The target was a bacterial phage head-tail joining protein domain-containing protein.

Target sequence: MANILKTGAQWLSDMRIKHISETVTYSRGVITVQVLGTRGVTKFEVADESGMSVYGQIADWIILTADLVLGGILIEPKKGDRIIAQDKTFEVVFLSGDGCWRYSDPHQITMRIHTKEISA

Starting binder sequence: MAKIIKLFVDLIKKFFEDYEYDEEEDNHYFYFKDGIEIVIKVDEEDKTADIELSNEKLIYLAELNFAYEDD

The predicted pose of the binder on its target:
């Protein structure tokens, strides 16, 4: 049944919000919005020119698609945007092959935003 | 097992007919009628988990990959 599939994605989003989310501040320049976000991670492995593997991680922030409203306008994340969480600042980055963000489900309920923590 | 992982396992168990745990991969499988499946993949070393919802064709329908804290 089509409703069961969308209901499952919505249920997973509801559980994320209820159990593993926190209030974060999303900003683009001086415009901000507070949203509920979940910390995720994207792990990657890159071979250097000698064939040796280099391992790394990117901090993801998972939010509802509909919550990303800046100045009354629904927006998409872009490089240089910032997320402030737990007194830390994260900057939206471009991840090769995936851009700055992607949807977490085909119903576009939730987005995953690639970031890195930046130093003051 | 971290408390947040146990919480999700317990929540999902209430709605699914069959449950299997793969100790080697640290994966929890939940099977629902009509071929609906949930898998929780735990990486205890990195303290991350991935919850995936799919159907019997193993077509990805939704994902939640998250980092968690110590108990």
């Amino acid at each position: 049944m089509a409703n069961i599939l969308k209901t499952g994605a919505q249920w997973l989003s509801d559980m994320r919000i209820k159990h593993i989310s926190e209030t974060v501040t999303y900003s683009r320049g001086v415009i901000t919005v507070q949203v509920l976000g979940t910390r995720g991670v994207t792990k990657f492995e890159v071979a250097d020119e000698s064939g040796m593997s280099v391992y790394g991680q990117i901090a993801d922030w998972i939010i509802l698609t509909a919550d990303l409203v800046l100045g009354g306008i629904l927006i998409e994340p872009k490089k240089g945007d910032r997320i402030i969480a737990q007194d830390k600042t994260f900057e939206v980055v471009f991840l090769s092959g995936d851009g700055c963000w992607r949807y977490s489900d085909p119903h576009q309920i939730t987005m995953r935003i690639h970031t890195k923590e930046i130093s003051a | 097992m971290a408390k947040i992982i146990k919480l999700f396992v317990d929540l999902i168990k209430k709605f699914f007919e069959d449950y299997e745990y793969d100790e080697e991969e640290d994966n929890h499988y939940f099977y629902f009628k009509d071929g609906i499946e949930i898998v929780i993949k735990v990486d205890e070393e990195d303290k991350t988990a991935d919850i995936e919802l799919s159907n019997e064709k193993l077509i990805y329908l939704a994902e939640l990959n998250f980092a968690y804290e110590d108990d």

All structures and effects on binding here were computed, not measured, and reflect how a structure prediction model judged each interface.

Step 1 introduced L7G, D43S and I51L into the starting binder, and predicted binding became much weaker. Binder L7, on the helix, had rested against target H19, while on the strands D43 had formed a salt bridge with target K43 and I51 had met target L12. The variant could not be placed reliably. Glycine can loosen a helix and serine carries no charge, so either may have contributed.

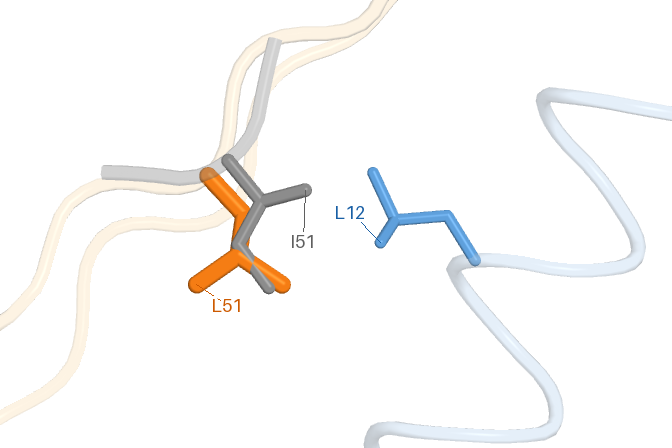
Binder mutation I51L beside target L12, with the old side chain in gray, the new one in orange and the target in blue. The close-ups each come from a single predicted structure, whose polar contacts are dashed; the discussion ignores those that don't recur across predictions.

Step 2 combined I12K, E63Q and L64V, which the calculation strongly disfavored. Binder I12 had contacted target W11. On the fifth strand, E63 had paired its charge with target R102 and its backbone with target S104, and L64 had lain against target L12, R16 and I20. No dependable complex emerged, perhaps because the mutations disturbed both nonpolar packing and charge pairing.

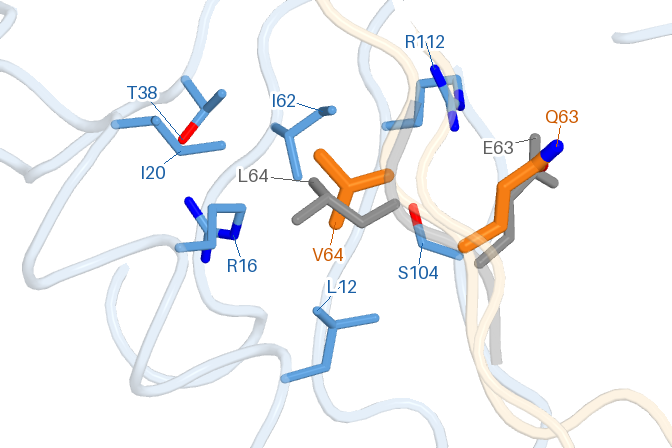
L64V and E63Q among target L12, R16, I20, S104 and R112.

In step 3, F8L, I12L and A62Y lowered predicted affinity. Binder F8 had reached from the helix to target M15 and I20, whereas leucine only grazed M15. Binder position 12 stayed against target W11. On the fifth strand, Y62 extended alanine's contact with target A9 to L12 and S13, but binder L64 lost target L12. The smaller helix residue or crowding by tyrosine could have been responsible.

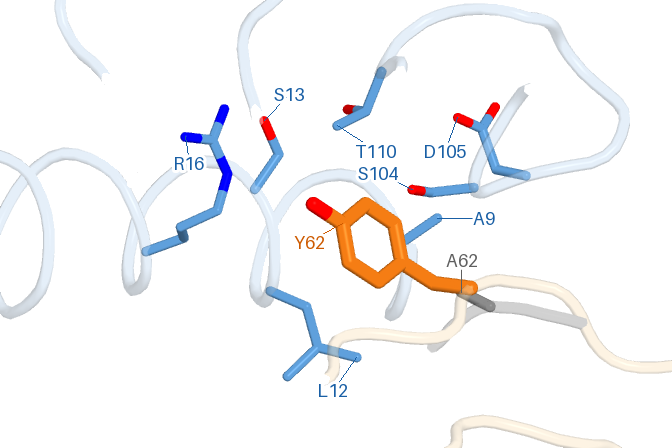
A62Y with target A9, L12, S13 and their neighbors.

With L7A and D43E in step 4, the modelled interaction got weaker. Alanine gave up the helix contact with target H19, glutamate only brushed target K43 where aspartate had made a salt bridge, and binder D46 lost its packing against that lysine. Keeping a charge did not preserve the pairing, plausibly because side-chain length also mattered.

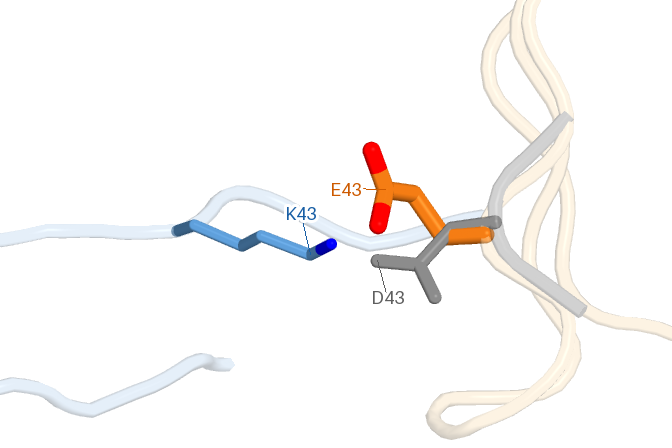
D43E next to target K43.

Step 5 tried L11V and E63M, and the variant was predicted to bind more weakly. Binder L11 had made only glancing contact from the helix to target M15 and H19, while methionine could not replace the salt bridge from E63 to target R102. The lost charge was a reasonable suspect, although the placement was uncertain and valine also suits helices less well than leucine.

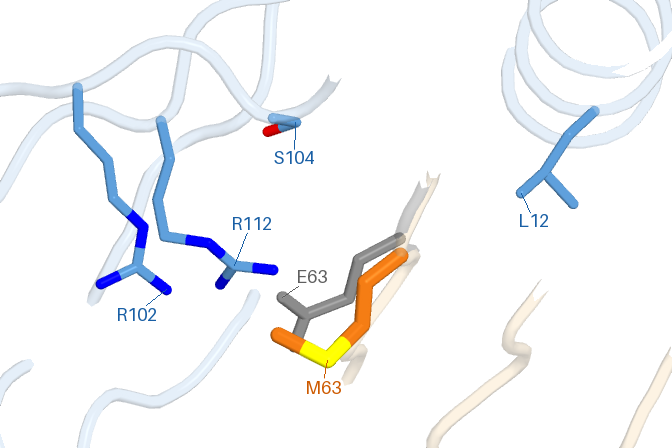
E63M near target L12, R102, S104 and R112.

Step 6 made N65Q and A67V on the fifth strand, and predicted binding was stronger. Binder position 65 kept its backbone hydrogen bond to target R112 and gained contact with target V41. Position 67 kept its backbone pairing with target R39, and valine settled against R39, G40 and V41. The larger side chains apparently added packing to a strand already held by hydrogen bonds. Elsewhere, binder F32 and I36 picked up target I4 and L5, respectively. Both mutations entered the parent sequence, the design on which further changes were made.

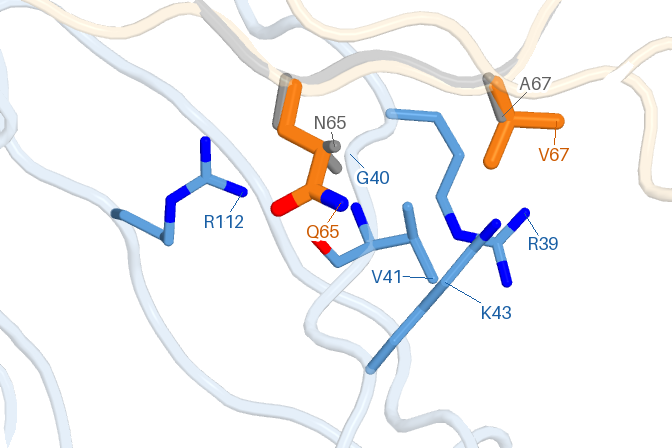
N65Q and A67V alongside target R39, G40, V41, K43 and R112.

In step 7, E25D, Q65L and V67A left predicted affinity far below that of the new parent sequence. Binder E25, in a loop, had no lasting target contact, but Q65 and V67 had both covered target V41. Returning to alanine probably surrendered packing, though the model gave no trustworthy arrangement in which to check this.

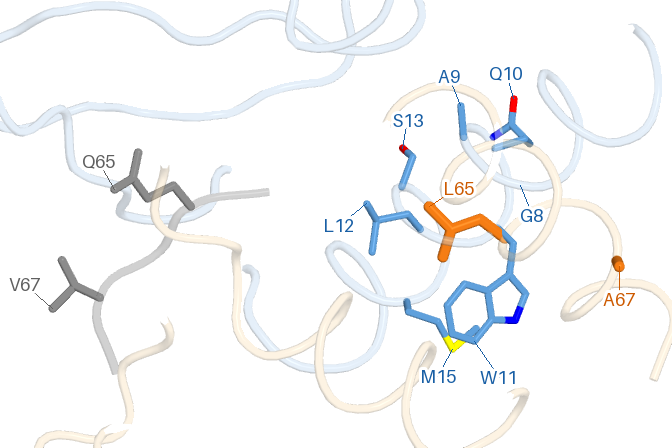
Q65L and V67A, with the variant overlaid on the parent's pose and target G8 to S13 and M15 drawn.

Step 8 put L7G and I12R in the helix, and the modelled interaction weakened sharply. The original binder residues had contacted target H19 and W11, respectively, and the variant found no convincing position. As with the lysine in step 2, a charge at binder position 12 may have suited this nonpolar face poorly, but glycine offered an equally plausible cause.

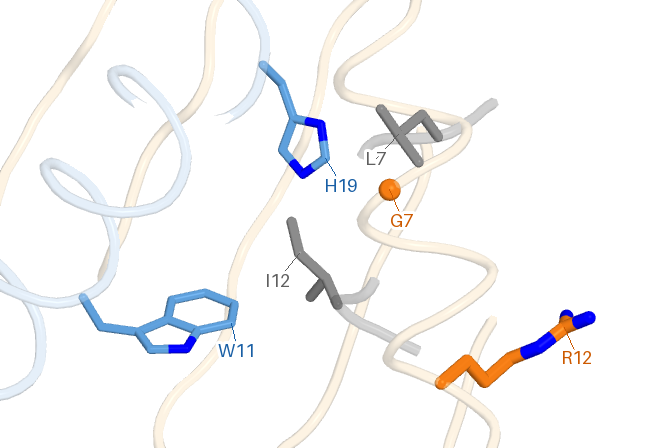
L7G and I12R with target W11 and H19.

The calculation assessed I4K, L53N and E63R in step 9 and strongly disfavored them. Binder I4 had leaned from the helix onto target I20, L53 on the fourth strand had covered target G8, and E63 had shared a backbone hydrogen bond with target S104. The new geometry was unresolved. Nonpolar side chains had become polar, and arginine may have been repelled by target R102 and R112.

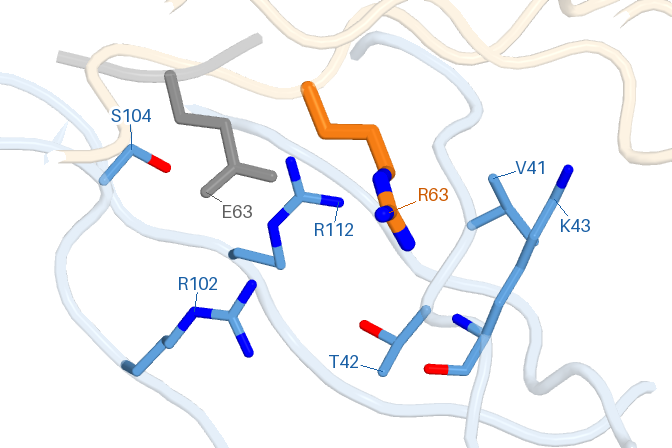
E63R, superimposed on the parent's pose, with target K43, R102, S104 and R112.

Step 10 brought in I36L, D46Y and F66T, giving much weaker predicted binding. Binder I36 on the third strand had touched target L5, loop residue D46 had formed a salt bridge with target K43, and F66 on the fifth strand had met target I20. Losing the acid or the aromatic ring could explain why the variant was not docked with confidence.

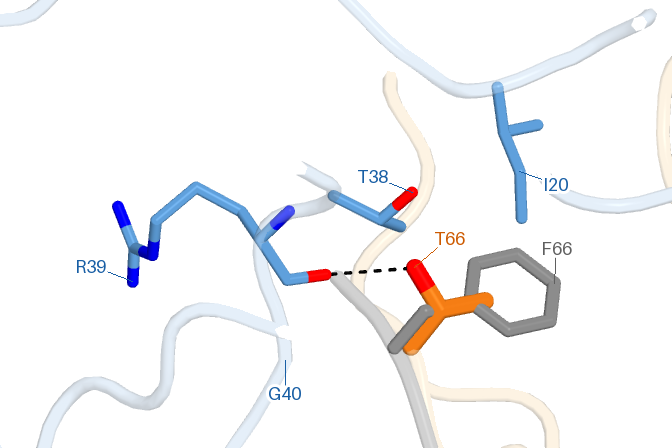
F66T beside target I20, T38, R39 and G40.

For step 11, the mutations were L7H, I36V and F66Y, and predicted affinity was far lower. Binder H7 scarcely reached target H19, and V36 only skimmed target I4 and L5, though Y66 retained target I20. Binder F8 lost target I20, L64 lost target L12, and Q65 lost its hydrogen bond to target R112. New contacts, from binder I38 to target W11 and a salt bridge from E63 to target R112, apparently could not offset this widespread loosening.

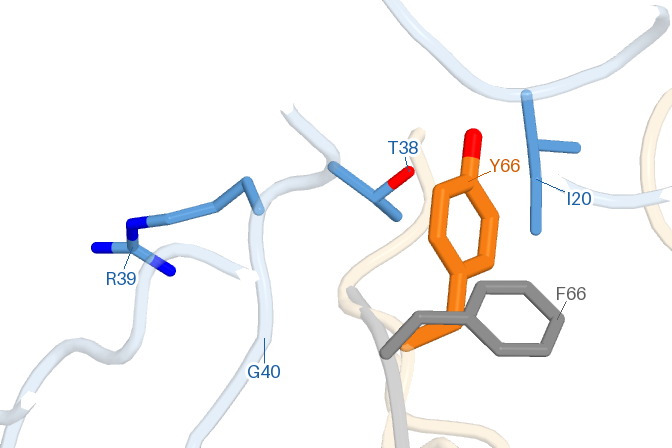
F66Y with target I20, T38, R39 and G40.

Step 12 tested Q65F and V67L, and the design was predicted to bind much more weakly. Both binder positions had combined backbone hydrogen bonds with close contact to target V41. Bulkier side chains may have prevented the strand from lying flush, although the modelled placement was too uncertain to show it.

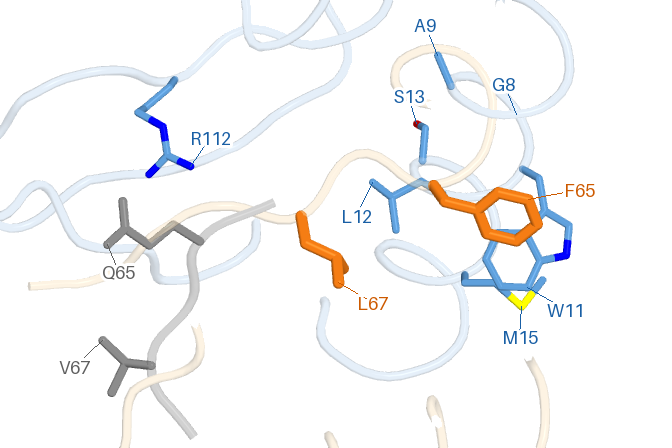
Q65F and V67L, overlaid on the parent's pose, with target residues including W11, L12, M15 and R112.

In step 13, I36E and A62G were heavily disfavored by the calculation. Binder I36 had lain against target L5, and A62 against target A9. No reliable binding mode remained. Glutamate would be a poor partner for leucine, while glycine would remove a contacting methyl group and make the strand more flexible.

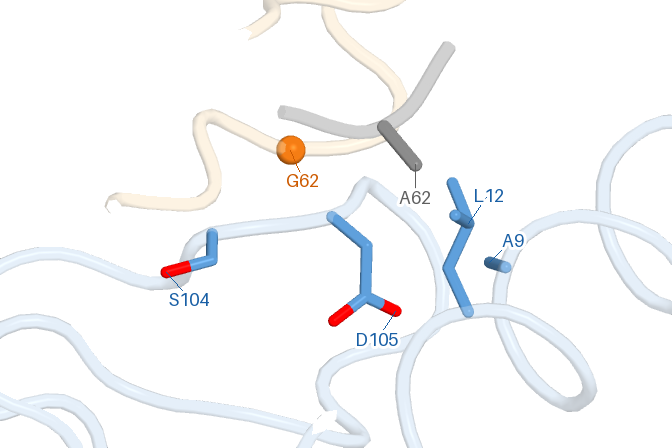
A62G near target A9, L12, S104 and D105.

Step 14 joined F8L, L11F and Q65M, and the modelled interaction became far weaker. Binder F8 had covered target M15 and I20, L11 had lightly met target M15 and H19, and Q65 had engaged target V41 and R112. The variant's contacts could not be established. F8L had also appeared in step 3, suggesting, without proving, that the ring was useful where it was.

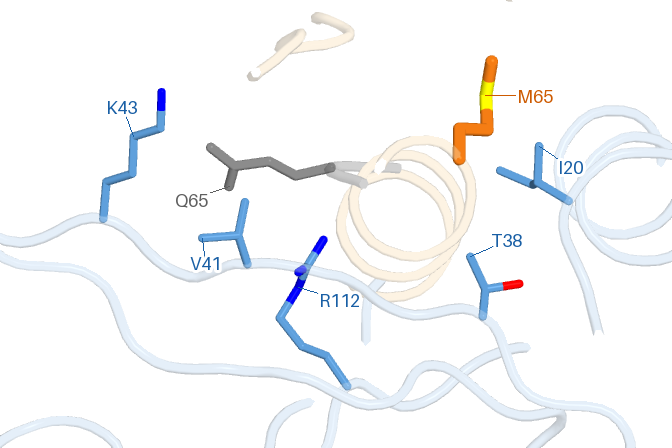
Q65M, placed on the parent's pose, with target I20, T38, V41, K43 and R112.

With I51V, L64Q and Q65F in step 15, predicted affinity dropped steeply. Binder I51 and L64 had both contacted target L12, with L64 also reaching target R16 and I20, and Q65 had lain on target V41. The complex was poorly defined. Smaller or more polar residues may have thinned the nonpolar contact, and Q65F repeated the bulk tried in step 12.

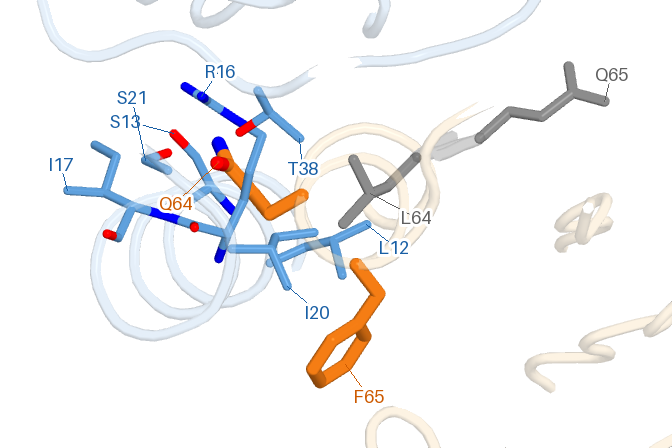
Q65F and L64Q, superimposed on the parent's pose, with target L12, R16, I20 and their neighbors.

Step 16 introduced I12L, L61K and A62M, and the design was predicted to bind more tightly. Binder L12 preserved the contact with target W11. On the fifth strand, K61 gave up leucine's contact with target L5 and only brushed target S104, D105 and P106, while M62 reached beyond target A9 to L12 and D105. Binder L53 gained target A9 and L58 gained target M1. Binder Q65 exchanged its backbone hydrogen bond to target R112 for one to the backbone of target V41, and binder L64 lost target L12 and I20.

Flexible methionine may have filled the space better than the tyrosine of step 3, but the accompanying changes differed, so it could not be credited alone. All three mutations were carried into the parent sequence.

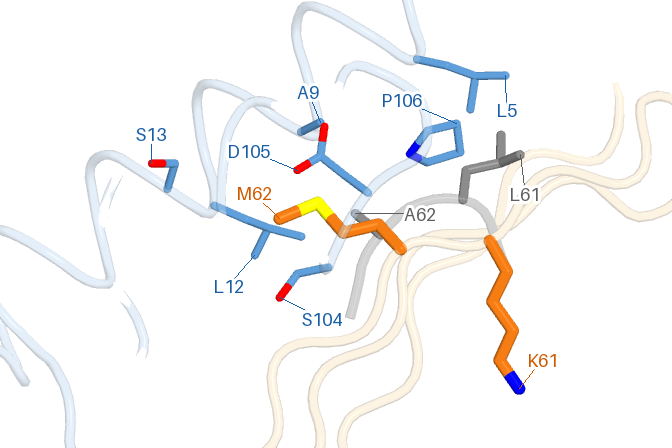
A62M and L61K among target L5, A9, L12, S104, D105 and P106.

Step 17 applied F32Q and L58V, and predicted binding was much weaker than for the updated parent sequence. On the second strand, binder position 32 lost target I4, while loop position 58 moved from target M1 to L5 and P106. The binder shifted, gaining contacts through Y60 and M62 but losing those from L7 to target H19, D34 to target M1 and L53 to target A9. The original residues may have helped hold its orientation.

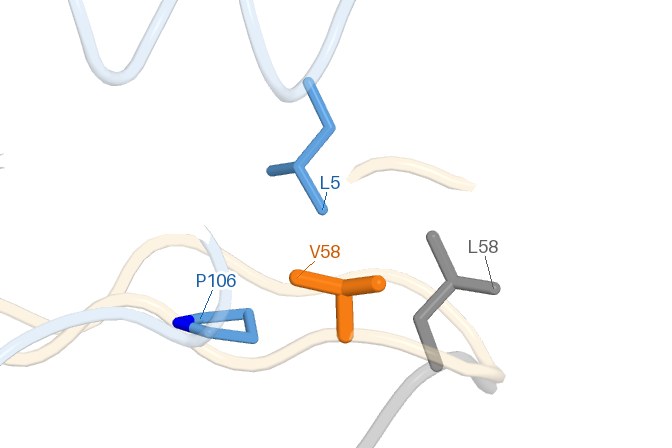
L58V with target L5 and P106, the parent binder overlaid on the new pose.

In step 18, L12I, D46E and Y60S were disfavored by the calculation. Binder position 12 still met target W11. Binder E46 lost the salt bridge to target K43, and the hydrogen bond to target Q57 faded to a light touch. On the fifth strand, Y60 had covered target L5, P106 and H107 and hydrogen-bonded to H107, whereas serine only grazed L5 and P106. The changes at 46 and 60 were thus the likelier causes.

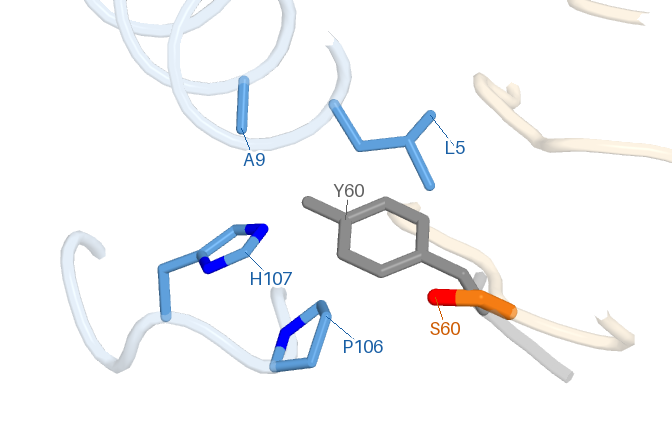
Y60S beside target L5, A9, P106 and H107.

The best design was the one from step 16, which carried I12L, L61K, A62M, N65Q and A67V. Its interface was modelled with confidence, and its predicted binding was far stronger than that of the starting binder.

Final binder sequence: MAKIIKLFVDLLKKFFEDYEYDEEEDNHYFYFKDGIEIVIKVDEEDKTADIELSNEKLIYKMELQFVYEDD

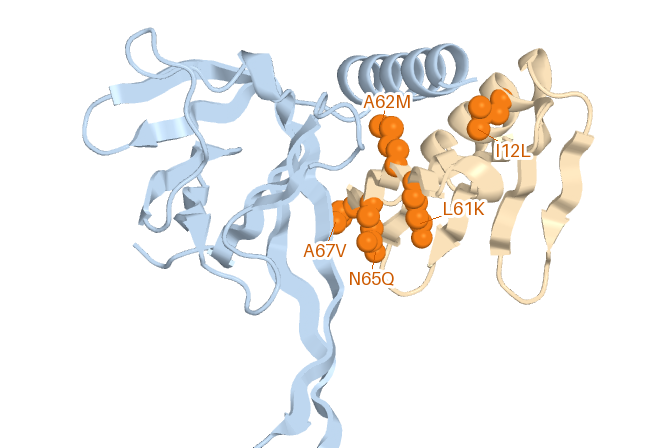
The whole final complex, with the target in pale blue, the binder in pale orange and side chains that differ from the start as orange spheres.

The predictions favored broad nonpolar coverage of the target's helical surface. On the binder helix, I4, L7 and F8 met target I20, H19 and M15, respectively, while L11, L12 and F15 gathered at target W11. From the strands, binder F32, I36, I51, L53, L64 and F66 extended that coverage, and aromatic Y60 spanned target L5, P106 and H107. Methionine at binder position 62 reached target A9, L12 and D105.

They also favored a fifth strand whose backbone paired with target S104, V41 and R39 through binder positions 63, 65 and 67, with glutamine at 65 and compact valine at 67. Acidic side chains complemented the target's positive charges: binder E63 faced target R102, and the short aspartates at binder positions 43 and 46 faced target K43.

Because mutations always came in groups, the cautions remained inferences. The calculation disfavored designs with glycine in the contacting helix or strand, charged or polar replacements at binder positions 4, 12, 32, 36, 53 or 64, smaller residues in place of the interface aromatics, altered acids at 43, 46 or 63, or large nonpolar side chains at 65 and 67.